Student: Which surface of the target, the transcriptional activator PutR, does this nanobody cover? Here are the sequences.

Target: MRRLERDGFITGYVALADAALLNANTVAFIQVLLTNTSTENLRAFNREMRALAEVESCHMVAGGFDYLIKIRCADMQHYQRFLGEKLAAIPLVAQTHTYVVIEEVKSETAIPLDNVPR

Starting nanobody: QVQLQESGGGTVQPGGSLKLSCSAAPEPGYSILSIGWFRQAPGQEREFVAGIIWRNGRPYYADSVKGRFTISRDNAMNAVYLQMNSVKAEDTAVYYCAAKVLETEYGIRDFEEYWGQGTQVTVSS

Computed backbone of the complex, before any changes:
Amino acid sequence: MRRLERDGFITGYVALADAALLNANTVAFIQVLLTNTSTENLRAFNREMRALAEVESCHMVAGGFDYLIKIRCADMQHYQRFLGEKLAAIPLVAQTHTYVVIEEVKSETAIPLDNVPR
Amino acid sequence: QVQLQESGGGTVQPGGSLKLSCSAAPEPGYSILSIGWFRQAPGQEREFVAGIIWRNGRPYYADSVKGRFTISRDNAMNAVYLQMNSVKAEDTAVYYCAAKVLETEYGIRDFEEYWGQGTQVTVSS
């Protein structure tokens, strides 16, 4: 462990938490399409996503839409407020498509050590 | 689906005022999340001007128009107004009304943006 930290392979530590005990039981993935994807608009969108507490991850993707975001909310009512008050207020967001998570079959943050060079 | 119609465009002198209107006609089972205004001058990208969140009436503005433009709504008429005060030559553009609209029935809740045809605003002496 200490060697991996000194060499920069380990950048930090996190605690894993039970989402149900934290009242954070609703997870959804949202495909986001922007009005346009100029460099300045991408930077503006990225700043907005970093500021939203409901956004757990945000990835710019290549394909038929621009971003895939993962959100975590307390419930579906919280999700509806997020969509209608926070996401809809971002001028650049033209369209969304939501996939509500029914079951987290695998969700790991650890990098398997088998793939780390010795 | 929603139909949007803008009105109120025209020619105005610098420092003057103009009021734009946008009426929205959503079909049953659809609800408006936000309505806003965008503008596009020749040779430039379309840019955001002002918007209003439908649920709570909260307005939001681009920095370039803060203090000069005011957006408001009339819930009874499903209408949004852009009061443009202290207009400048830089405000000359085609102004487009846009609405973010969601289907209110069960299932996946997604919004989509609909656009009006645009109305010309010209600021000239």

Tutor: It covers a helical stretch, the following loop and a neighbouring strand, using mainly CDR3. Numbering is sequential along each chain, not an antibody scheme. Every structure and binding outcome here is computed, not measured.

Student: What does S34F in the binder's CDR1 do?

Tutor: Predicted binding is essentially unchanged. Serine hydrogen-bonds to the backbone of target Ala88, while phenylalanine rests against Ala89, perhaps an even trade. The starting design remains the incumbent, our best so far.

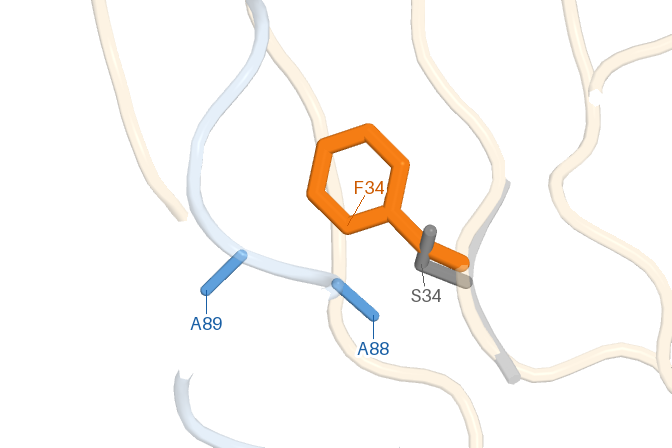
S34F beside target Ala88 and Ala89, with the old side chain gray, the new one orange and target residues blue. Only one of the repeated predictions is pictured each time, with dashes for its possible hydrogen bonds; the description keeps to bonds found in a majority of the models.

Student: And E113L, in CDR3?

Tutor: It is predicted to boost binding, and becomes the incumbent. Both residues pair backbones with target Ala94 and lie against it. Leucine may suit that nonpolar neighbour better than a charged glutamate does.

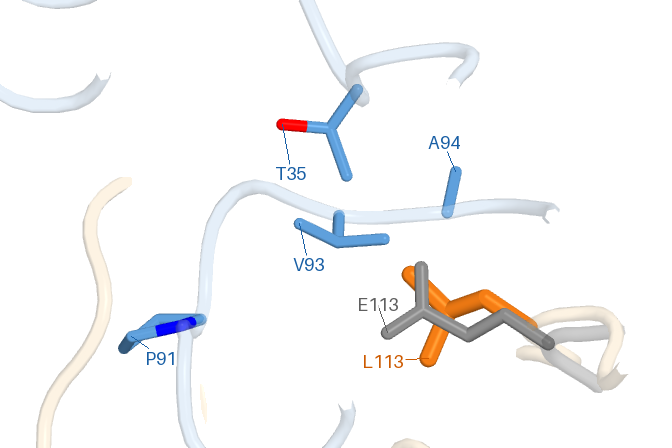
E113L with target Thr35, Pro91, Val93 and Ala94.

Student: What about K100V, also in CDR3?

Tutor: Predicted affinity falls sharply, with no reliable binding arrangement, so the incumbent stays. Lysine hydrogen-bonds to the backbone of target Ala88, Ile90 and Val93, where the helix gives way to the loop. Valine's short, nonpolar side chain cannot do that, which probably removes an anchor.

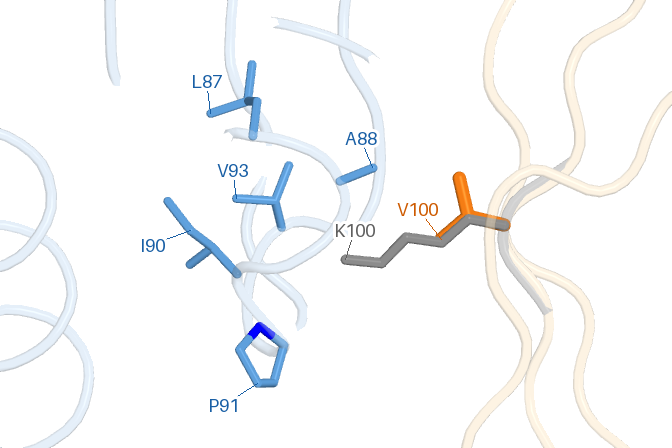
K100V, laid onto the earlier design's pose, with target Leu87, Ala88, Ile90, Pro91 and Val93.

Student: How does S34K fare?

Tutor: It is predicted to bind much worse and is dropped. The incumbent's serine only grazes target Ala88. Lysine gains a hydrogen bond to Ala89's backbone, but binder Leu33 loses target Gly84 and Ala88, and binder Phe48 loses Pro91. Accommodating the charge may unsettle this nonpolar packing.

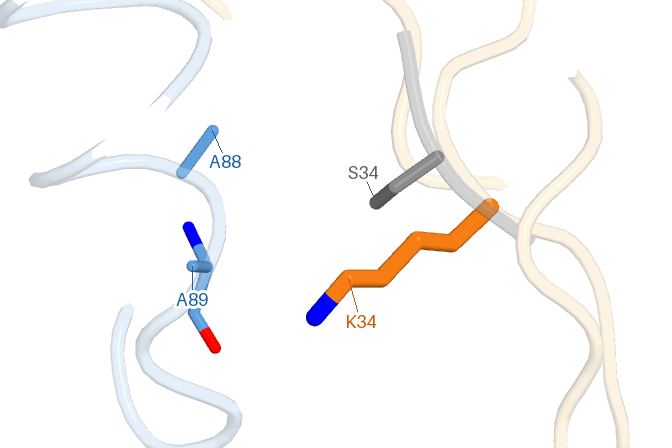
S34K with target Ala88 and Ala89.

Student: What happens with D110Y in CDR3?

Tutor: It is expected to hurt, so aspartate stays. Aspartate hydrogen-bonds to target Thr96 and Thr98, including the latter's backbone. Tyrosine merely leans on His97, apparently a poor substitute along this polar strand.

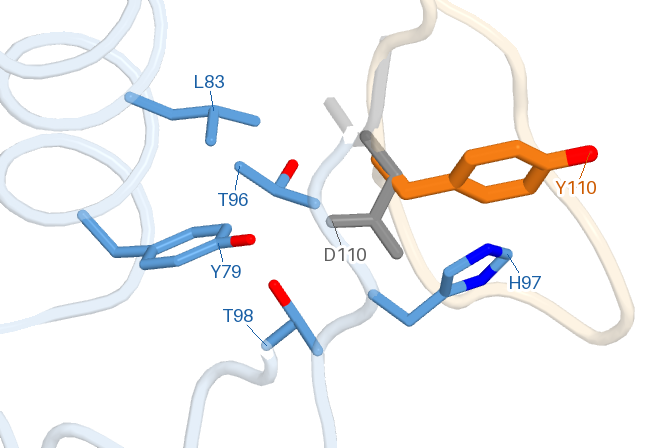
D110Y with target Tyr79, Leu83, Thr96, His97 and Thr98.

Student: And R109G, next door?

Tutor: Predicted affinity rises, giving a new incumbent. Arginine touches target Gln80 and hydrogen-bonds through its backbone to Tyr79; glycine's backbone bonds to Thr98 instead. Arginine may fit poorly here, and removing it could let the loop settle.

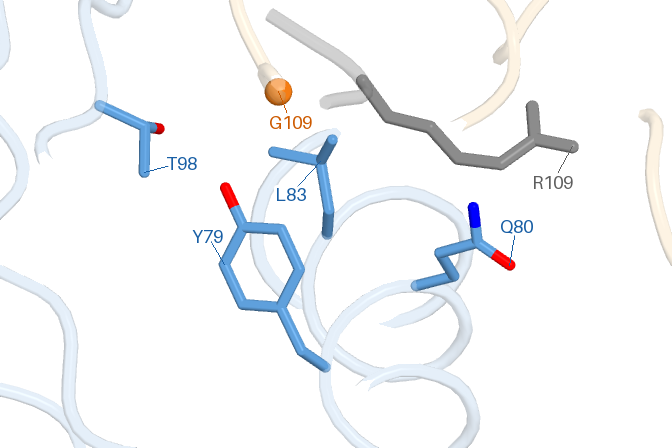
R109G with target Tyr79, Gln80, Leu83 and Thr98.

Student: What does R58T do in CDR2?

Tutor: It leaves predicted binding about level and is not kept. Arginine's hydrogen bond to the backbone of target Glu85 disappears, and threonine makes no lasting contact, so that bond seems dispensable.

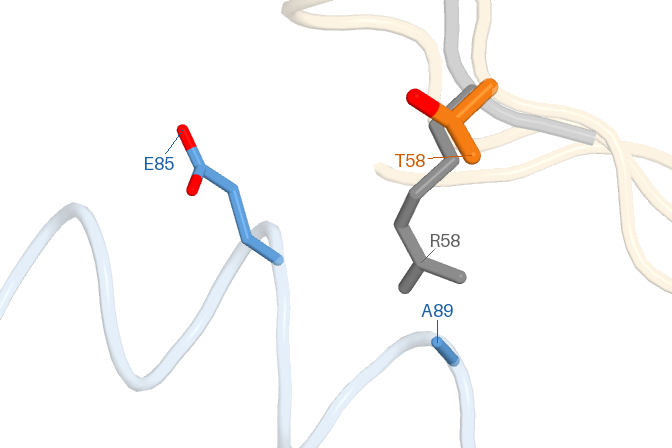
R58T with target Glu85 and Ala89.

Student: How about E103R in CDR3?

Tutor: This is predicted to strengthen binding and joins the incumbent. Glutamate has no consistent target contact, and arginine only brushes His97. Binder Asp110 rearranges its bonds, gaining target Thr96 and the His97 backbone. The benefit may be indirect, as the contacts don't clearly explain it.

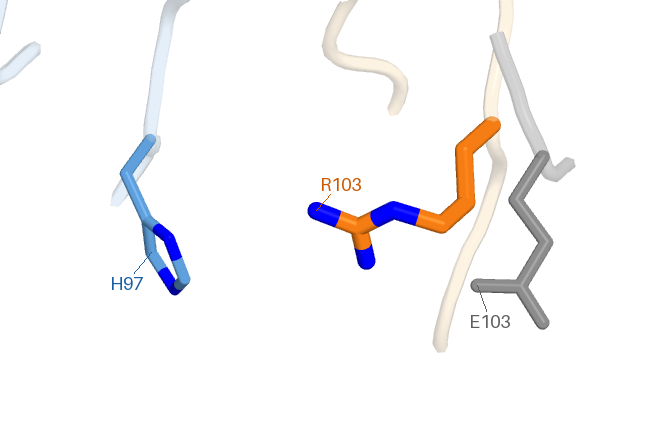
E103R with target His97.

Student: What about S34F, I53L, P59T and G109Y together?

Tutor: The combination is expected to help, and all of it enters the incumbent. Binder Tyr109 lies against target Tyr79, Gln80 and Leu83, a surface glycine cannot fill, while its backbone bonds to Tyr79 and Thr98. Binder Phe34 meets target Ala89. In CDR2, Leu53 keeps target Glu85 but gives up Ala89, and position 59 stays out of contact. The tyrosine is a plausible contributor, but this design cannot assign credit.

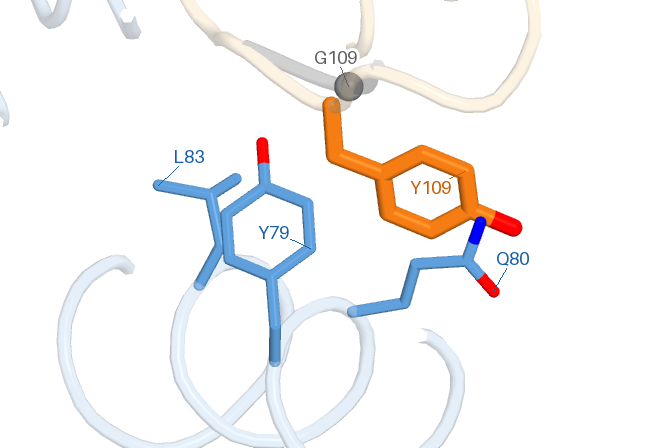
G109Y with target Tyr79, Gln80 and Leu83.

Student: And D110G?

Tutor: It is predicted to diminish binding, so the incumbent holds. Aspartate's hydrogen bonds to target Thr96, His97 and Thr98 vanish, leaving glycine faintly touching Leu83 and Thr96. Since both bulky tyrosine and tiny glycine lose out, the polar bonds probably matter beyond size alone.

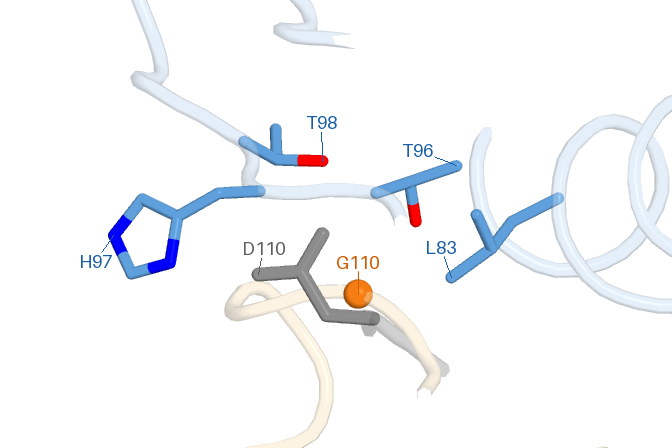
D110G with target Leu83, Thr96, His97 and Thr98.

Student: What comes of combining F34S, L53I, R103E and Y109R?

Tutor: Predicted affinity falls steeply, and none is kept. These restore starting residues. Binder position 109 loses target Tyr79 and Leu83 packing and its bond to Thr98. Position 34 loses Ala89, which Ile53 regains, and position 103 has no lasting contact either way. Lost aromatic packing may contribute, but the effects cannot be separated here.

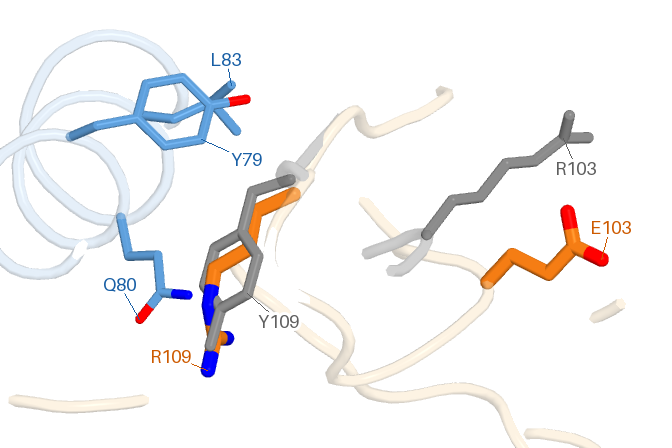
Y109R and R103E with target Tyr79, Gln80 and Leu83.

Student: And K100R, Y109F, D110A and L113I together?

Tutor: This design is predicted to bind far worse and is discarded. No dependable pose emerges, so the new contacts are unknown. Alanine cannot make binder Asp110's side-chain bonds, and arginine may not fit where Lys100 meets the target backbone, but no single mutation can be blamed.

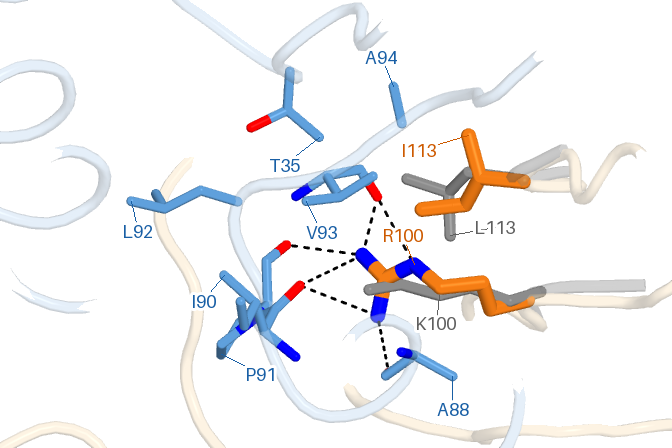
K100R and L113I with target Thr35, Ala88, Ile90, Pro91, Leu92, Val93 and Ala94.

Student: What does F111Y do in CDR3?

Tutor: It is predicted to weaken binding, so phenylalanine stays. Both rings nestle among target Leu83, Leu87, Ala88, Val93, Ala94 and Thr96. Tyrosine adds a hydrogen bond to Leu87's backbone, but burying a hydroxyl in this largely nonpolar pocket probably costs more than the bond returns.

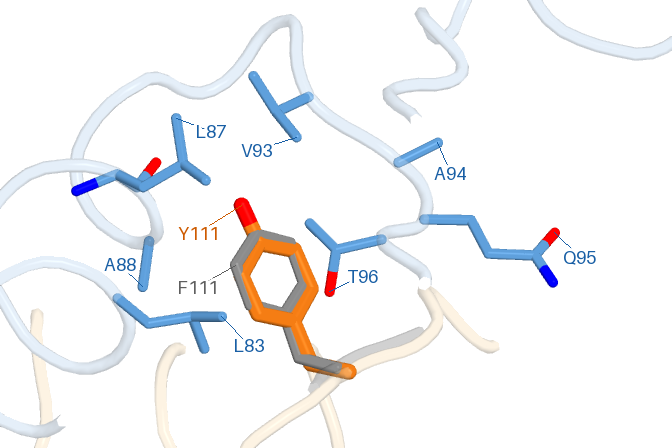
F111Y with target Leu83, Leu87, Ala88, Val93, Ala94, Gln95 and Thr96.

Student: What about Y109R alone?

Tutor: It is expected to hurt, and the incumbent stands. Arginine keeps target Gln80 and the backbone bond to Tyr79, but loses the Thr98 bond and the packing against Tyr79 and Leu83. This isolates tyrosine's advantage over arginine, plausibly a ring's better fit against the helix, though not its advantage over glycine.

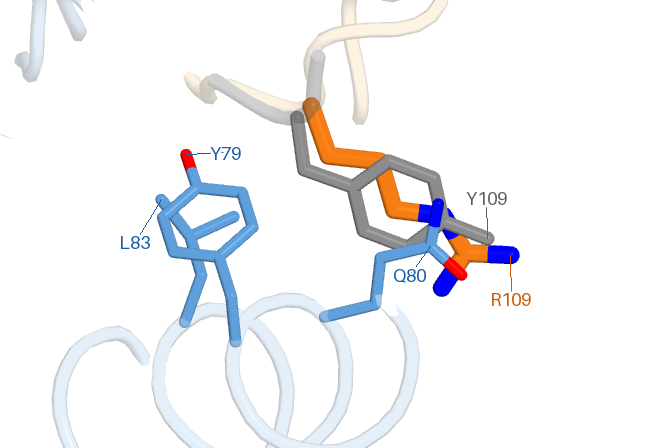
Y109R with target Tyr79, Gln80 and Leu83.

Student: And R55Y in CDR2?

Tutor: Predicted affinity hardly moves, so arginine stays. Its salt bridge with target Glu85 becomes a hydrogen bond from tyrosine, suggesting that the charge is not essential.

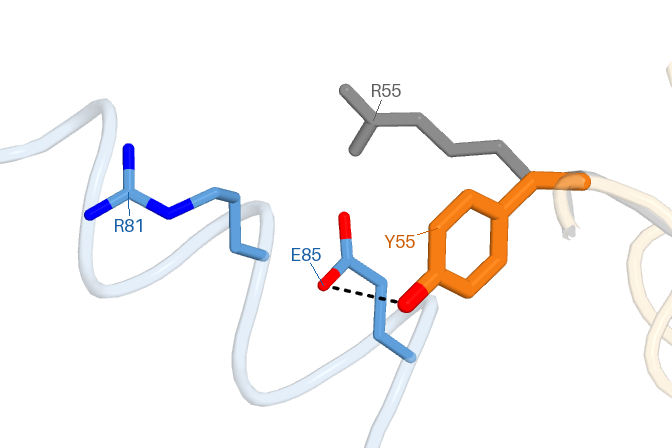
R55Y with target Arg81 and Glu85.

Student: Which design is best overall?

Tutor: The one carrying S34F, I53L, P59T, E103R, R109Y and E113L, which is predicted to bind far better than the start.

Final nanobody: QVQLQESGGGTVQPGGSLKLSCSAAPEPGYSILFIGWFRQAPGQEREFVAGILWRNGRTYYADSVKGRFTISRDNAMNAVYLQMNSVKAEDTAVYYCAAKVLRTEYGIYDFELYWGQGTQVTVSS

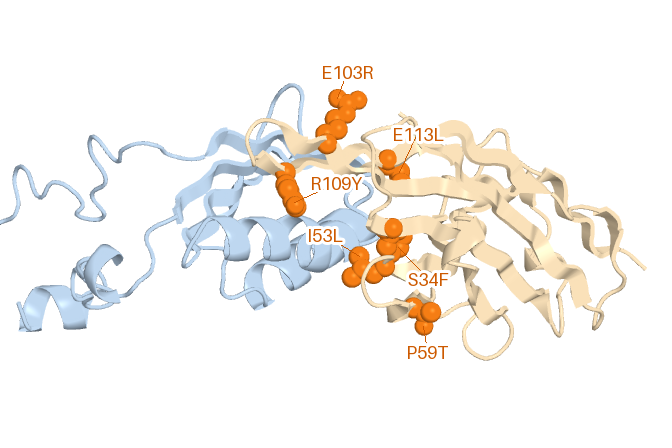
The final complex, with the target pale blue, the binder pale orange and side chains that differ from the start as orange spheres.

Student: So what does this target want from a binder?

Tutor: The predictions favor an interface carried by CDR3: Lys100 bonding to the target backbone at Ala88, Ile90 and Val93, Asp110 bonding along target Thr96 to Thr98, and Phe111 filling the nonpolar pocket between helix and strand. They also favor tyrosine at binder position 109 against the helix, leucine at 113 beside target Ala94 and, for less clear reasons, arginine at 103. Binder positions 55 and 58 appear more forgiving, and 34 accepts serine or phenylalanine. They argue against lysine at 34, valine at 100, arginine at 109, tyrosine or glycine at 110, and an added hydroxyl at 111, even where the change brings a new hydrogen bond.